The binder covers a patch of a Parabacteroides nucleotidyltransferase family protein where a helix bearing leucines, a tryptophan and acidic residues adjoins a short strand and a cluster of aspartates.

Target sequence: MYIQQAIRKDVNRFTTICREHGIKTLYAFGSSVTDQFNPETSDIDLLVEMEDMEPMERGEKLLSLWDKLEAFFHRKVDLLTQKATTNPFLLQSINVTKLLLYDNQRKKVLI

Starting binder, a 113-residue nanobody: DVQLQASGGGSVQAGGSLRLSCVASQNILNFYRMGWYRQVPGSQRERVALIRKRLSVYAGSVEGRFTISRDNAKNSIYLQMNNLKPEDSAVYYCRAESKRDYWGQGTQVTVSS

Numbering runs sequentially along each chain and follows no antibody scheme. Every complex here is a computed model, and every binding outcome a prediction rather than a measurement.

The target's helix presents Leu62, Leu63, Trp66, Asp67 and Glu70, while its strand runs from Val77 to Leu80, near Asp43 and Asp45. The starting nanobody meets this surface mainly through its CDR1 and CDR2 binding loops. Each trial mutates the best binder so far, called the template.

Trial 1 puts tryptophan in place of Arg33, histidine in place of Tyr58 and tryptophan in place of Lys99. Predicted affinity diminishes versus the template. Arg33, in CDR1, lies against the target's Trp66 and forms a salt bridge with Glu70, while the other two positions contribute little contact. Losing that charge may matter, but the variant cannot be placed reliably, so its contacts are unknown.

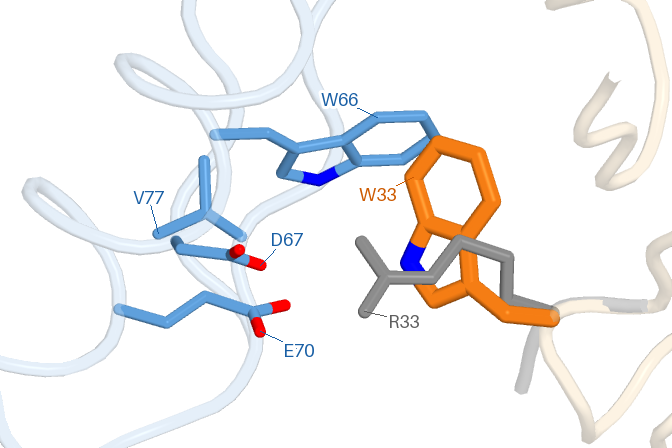
Tryptophan (orange) in place of Arg33 (gray), overlaid on the template's pose, with target residues Trp66, Asp67, Glu70 and Val77 in blue. Each close-up shows one of several predicted models, with close polar atoms joined by dashes; some don't hold up in repeat predictions, and the text doesn't count them.

Trial 2 has tyrosine in place of Leu50 and serine in place of Val57. Modelling against the target places it below the template. Both original CDR2 residues touch the target's Leu63, and Val57 also meets Leu62. No dependable pose emerges, but more polar side chains plausibly suit these leucines less well.

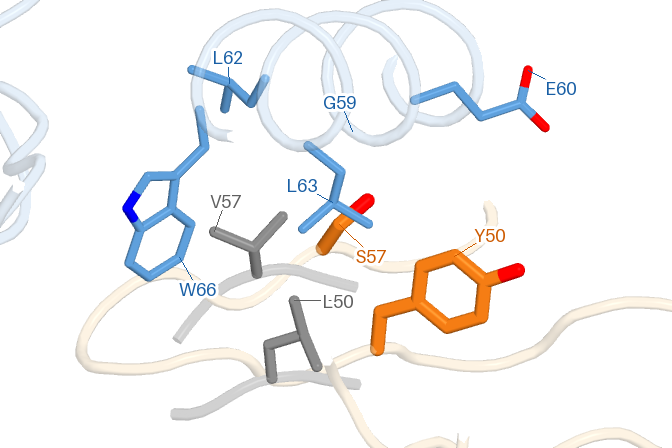
Tyrosine in place of Leu50 and serine in place of Val57, near the target's Leu62, Leu63 and Trp66.

In trial 3, binding with lysine in place of Arg52 and tyrosine in place of Leu55 is predicted to worsen. In the template, both CDR2 residues rest on the target's Trp66, with the arginine also pairing with Asp78 and the leucine touching Leu79. Lysine keeps the charge, so arginine's shape or tyrosine's bulk may be the issue, though the new arrangement is uncertain.

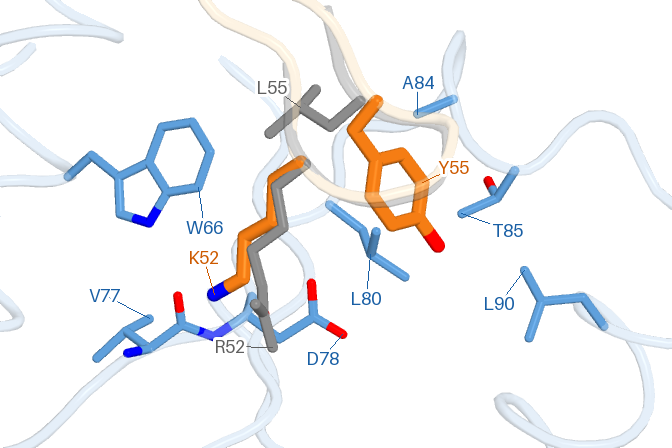
Lysine in place of Arg52 and tyrosine in place of Leu55, overlaid on the template's pose beside the target's Trp66, Asp78 and Leu80.

Trial 4, with histidine in place of Arg52 and arginine in place of Ser98, underperforms the template in the prediction. Ser98, in CDR3, only grazes the target's Lys76. The variant's contacts are unresolved, but a short, mostly neutral histidine would struggle to replace Arg52's salt bridge to the target's Asp78.

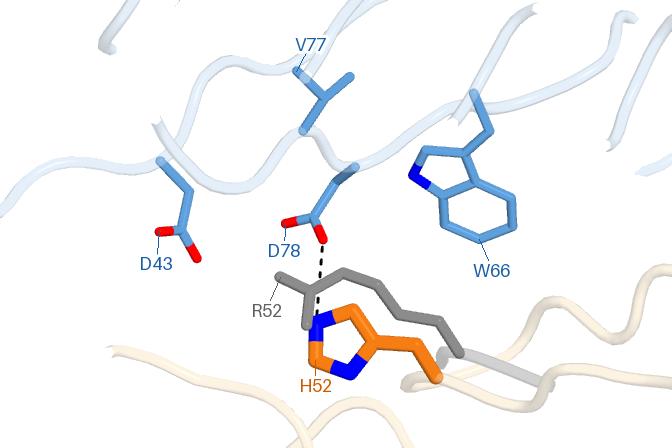
Histidine in place of Arg52, with the target's Asp43, Trp66, Val77 and Asp78.

The trial 5 variant, with glutamine in place of Tyr32, tryptophan in place of Arg33 and phenylalanine in place of Leu55, is a weaker predicted binder than the template. Tyr32, in CDR1, hydrogen bonds to the target's Trp66, Glu70 and Val77 backbone. All three mutations alter interface residues, and without a trustworthy pose none can be singled out.

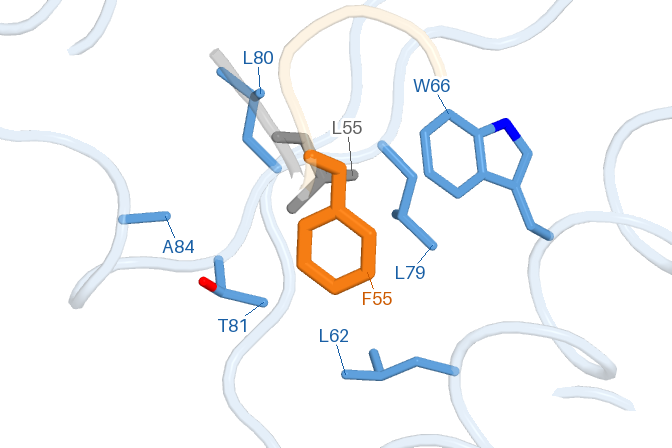
Phenylalanine in place of Leu55, near the target's Leu62, Trp66, Leu79 and Leu80.

Trial 6 puts histidine in place of Tyr32 and aspartate in place of Val57. Computed affinity falls relative to the template. The binder's position is unclear. Histidine may not reproduce tyrosine's hydrogen bonds, and aspartate, like serine earlier, would bring a polar group to the target's Leu62 and Leu63.

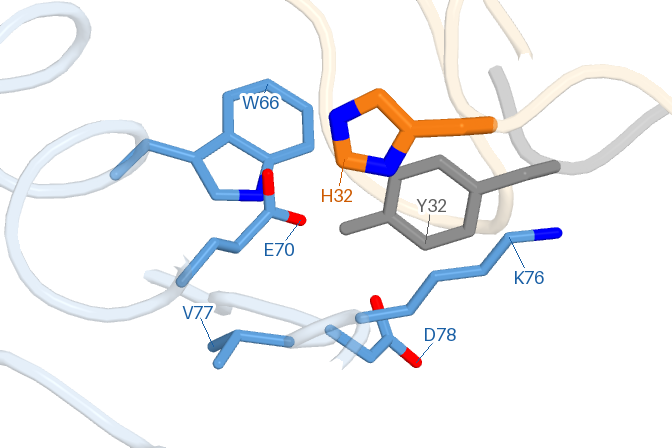
Histidine in place of Tyr32, with the target's Trp66, Glu70, Lys76 and Val77.

Trial 7 has glutamate in place of Lys53 and isoleucine in place of Leu55. The prediction ranks it below the template. Lys53, in CDR2, forms a salt bridge with the target's Asp78, which glutamate would be expected to repel. Isoleucine also adds branching near the backbone, but there is no firm pose against which to check either idea.

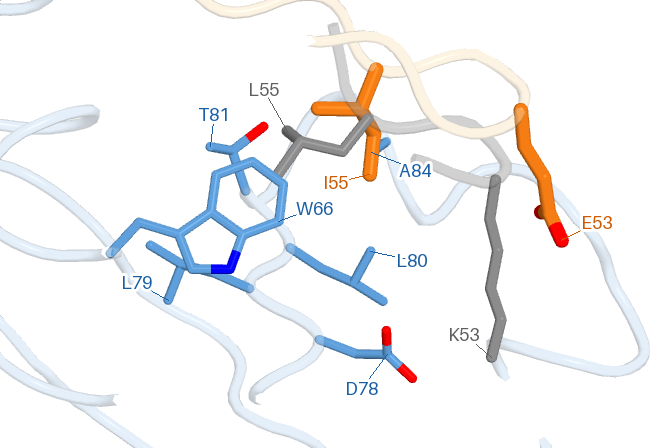
Glutamate in place of Lys53 and isoleucine in place of Leu55, near the target's Trp66, Asp78 and Leu79.

In trial 8, modelled binding with phenylalanine in place of Arg52 and valine in place of Ser98 worsens. Phenylalanine could lie against the target's Trp66 as arginine does, but offers Asp78 neither a charge nor a hydrogen bond. That may explain the loss, although the new contacts are undetermined.

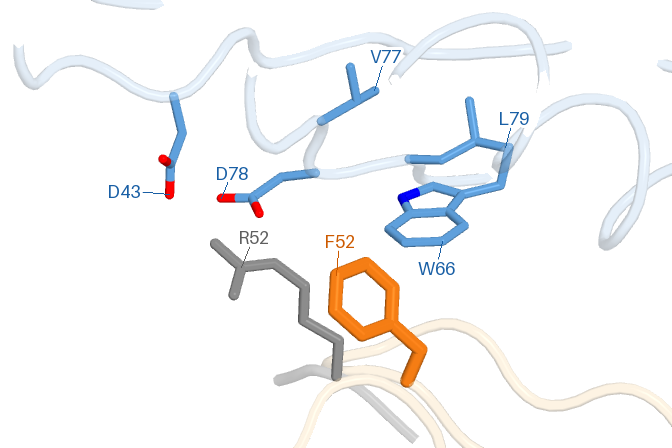
Phenylalanine in place of Arg52, with the target's Asp43, Trp66 and Asp78.

Trial 9, with arginine in place of Lys53 and serine in place of Leu55, is predicted to outperform the template by a wide margin. Where lysine reaches only the target's Asp78, Arg53 also forms salt bridges with Asp43 and Asp45. Ser55 keeps leucine's contacts with the target's Trp66 and Leu79, touches Asp78 and hydrogen bonds to the Leu79 backbone.

Elsewhere, the binder's Arg54 gains a salt bridge to the target's Asp45 and contact with Leu90, while the binder's Tyr32 loses its bonds to the target's Glu70 and Val77. A small polar residue may let CDR2 settle closer to the strand as arginine spans the aspartates, but their effects cannot be separated. Both mutations enter the template.

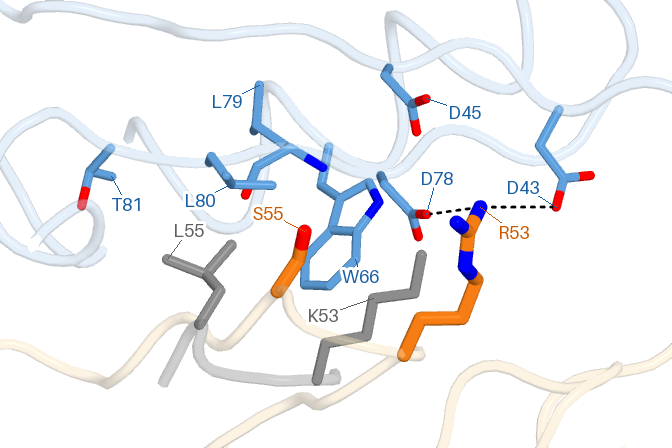
Arginine in place of Lys53 and serine in place of Leu55, with the target's Asp43, Asp45, Trp66, Asp78 and Leu79.

The trial 10 variant, with proline in place of Arg33, serine in place of Arg54 and phenylalanine in place of Ser55, is a far weaker predicted binder. In the template, Arg33 now pairs with the target's Asp67, and Arg54 with its Asp45. The variant has no convincing pose, but it removes both charges and probably crowds the strand.

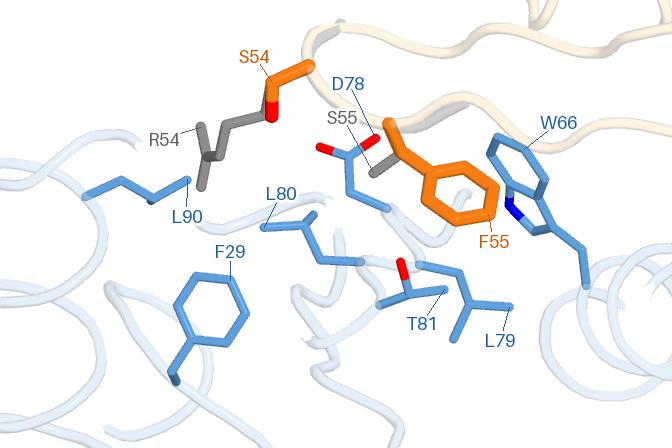
Serine in place of Arg54 and phenylalanine in place of Ser55, overlaid on the template's pose near the target's Phe29, Asp78, Leu79 and Leu90.

Trial 11 puts glutamate in place of Arg52 and valine in place of Ser55. Predicted affinity drops sharply. Arg52 bridges to the target's Asp43 and Asp78, so glutamate would face like charges, while valine removes the hydroxyl beside the strand. Either could contribute, but the geometry is unresolved.

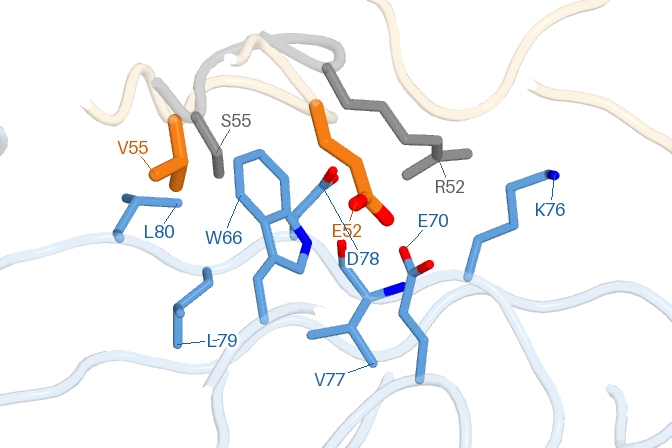
Glutamate in place of Arg52 and valine in place of Ser55, overlaid on the template's pose beside the target's Trp66, Asp78 and Leu79.

Trial 12 has tyrosine in place of Arg52 and lysine in place of Tyr58. Modelling places it above the template. Tyr52 gives up arginine's salt bridges but hydrogen bonds to the target's Asp43 and nestles against Trp66, Lys76, Val77 and Asp78. A ring with a polar tip seems to suit this mixed surface; the phenylalanine of trial 8 lacks that tip, though its background also differs.

Binder position 58, in CDR2, only brushes the target's Gly59 before and after. The target's Asp78 loses its salt bridge to the binder's Arg53 but gains a hydrogen bond from the backbone of Arg54, which now also touches the target's Phe29. Both mutations are carried forward.

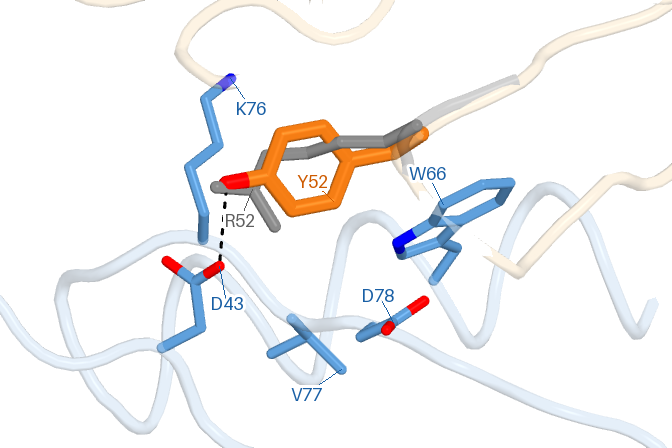
Tyrosine in place of Arg52, with the target's Asp43, Trp66, Lys76, Val77 and Asp78.

In trial 13, predicted binding with serine in place of Arg33, isoleucine in place of Tyr52 and asparagine in place of Ser56 worsens greatly. Ser56, in CDR2, hardly meets the target's Trp66. With no reliable pose, the likelier causes are the loss of Arg33's salt bridge and of Tyr52's ring and hydroxyl.

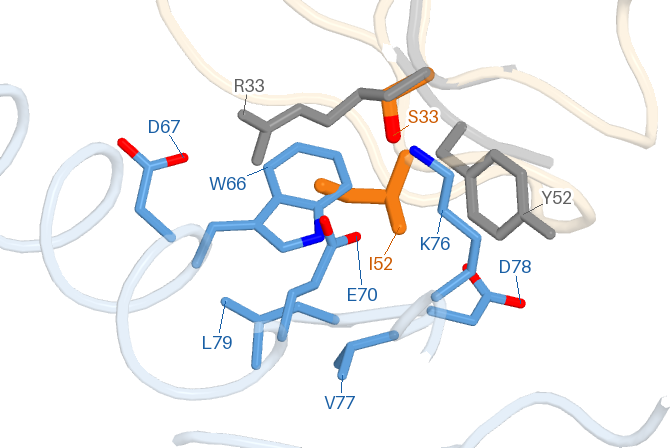
Serine in place of Arg33 and isoleucine in place of Tyr52, overlaid on the template's pose near the target's Trp66, Asp67 and Asp78.

Trial 14, with lysine in place of Tyr32, lysine in place of Arg33 and alanine in place of Ser55, falls far short of the template in the prediction. Tyr32 is by now peripheral, whereas Ser55 hydrogen bonds to the target's Asp78 and the backbone of Leu79 and Leu80. Alanine lacks the hydroxyl, which suggests that smallness is not enough. However, the pose is uncertain, and lysine may also substitute poorly for Arg33 against the target's Trp66.

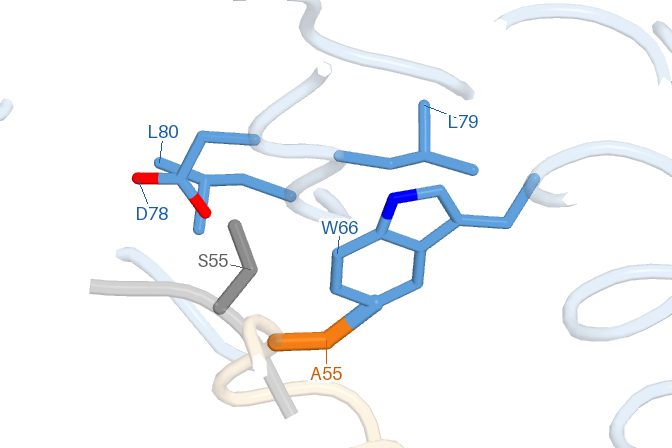
Alanine in place of Ser55, with the target's Trp66, Asp78, Leu79 and Leu80.

The trial 15 variant, with arginine in place of Tyr52, glycine in place of Arg54 and tyrosine in place of Ser55, is expected to bind far more weakly than the template. Its contacts cannot be assigned. Earlier templates accommodate Arg52, so suspicion falls more on bulk at position 55 and on losing Arg54's salt bridges to the target's Asp45 and Asp78.

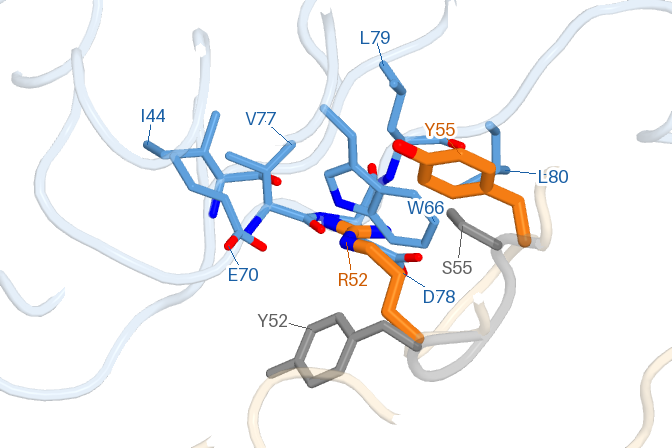
Arginine in place of Tyr52 and tyrosine in place of Ser55, overlaid on the template's pose beside the target's Trp66, Asp78 and Leu79.

Trial 16 puts glutamate in place of Phe31, methionine in place of Leu50 and leucine in place of Lys58. Predicted affinity improves over the template, and all three are kept. Met50 touches the target's Leu63 and Trp66 just as leucine does. Position 31, in CDR1, still only skims the target's Lys76, as position 58 does its Gly59. The binder's Arg54 gains contact with the target's Leu80, but the contacts do not clearly explain the improvement.

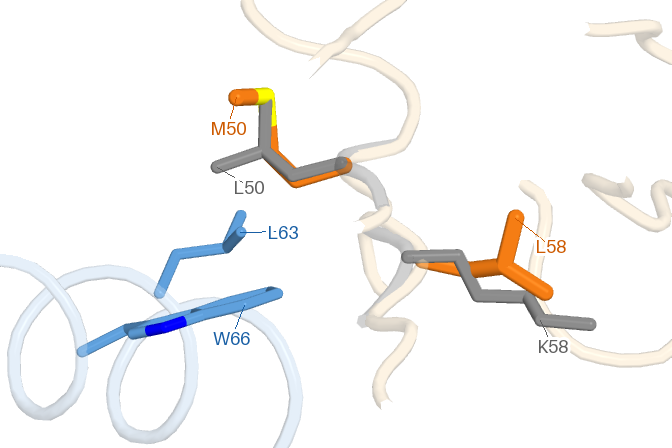
Methionine in place of Leu50 and leucine in place of Lys58, with the target's Leu63 and Trp66.

This design is the best overall, predicted to bind far better than the start: DVQLQASGGGSVQAGGSLRLSCVASQNILNEYRMGWYRQVPGSQRERVAMIYRRSSVLAGSVEGRFTISRDNAKNSIYLQMNNLKPEDSAVYYCRAESKRDYWGQGTQVTVSS

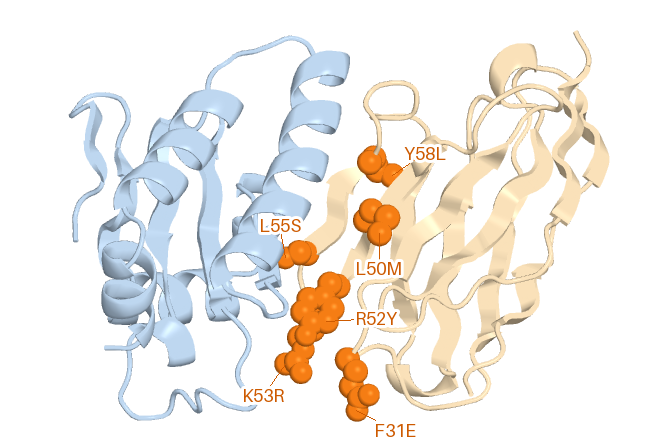
The whole final complex, with the target pale blue, the binder pale orange and the side chains that differ from the start as orange spheres.

The predictions favor a binder whose CDR2 engages both the target's strand and its helix. Along the strand and the aspartate cluster, they favor a hydroxyl-bearing ring at binder position 52, arginines at 53 and 54, and a small, hydrogen-bonding serine at 55. Against the helix, they favor nonpolar side chains at 50 and 57 to cover the target's leucines and Trp66, with the binder's Arg33 and its framework residue Arg47, which no trial changes, pairing with the target's Asp67.

They disfavor acidic residues at binder positions 52 and 53, bulky or purely nonpolar replacements for Ser55, polar residues at 57, and removal of the arginines at 33 and 54. Because every trial combines mutations, these preferences are inferred from the combinations and their modelled contacts.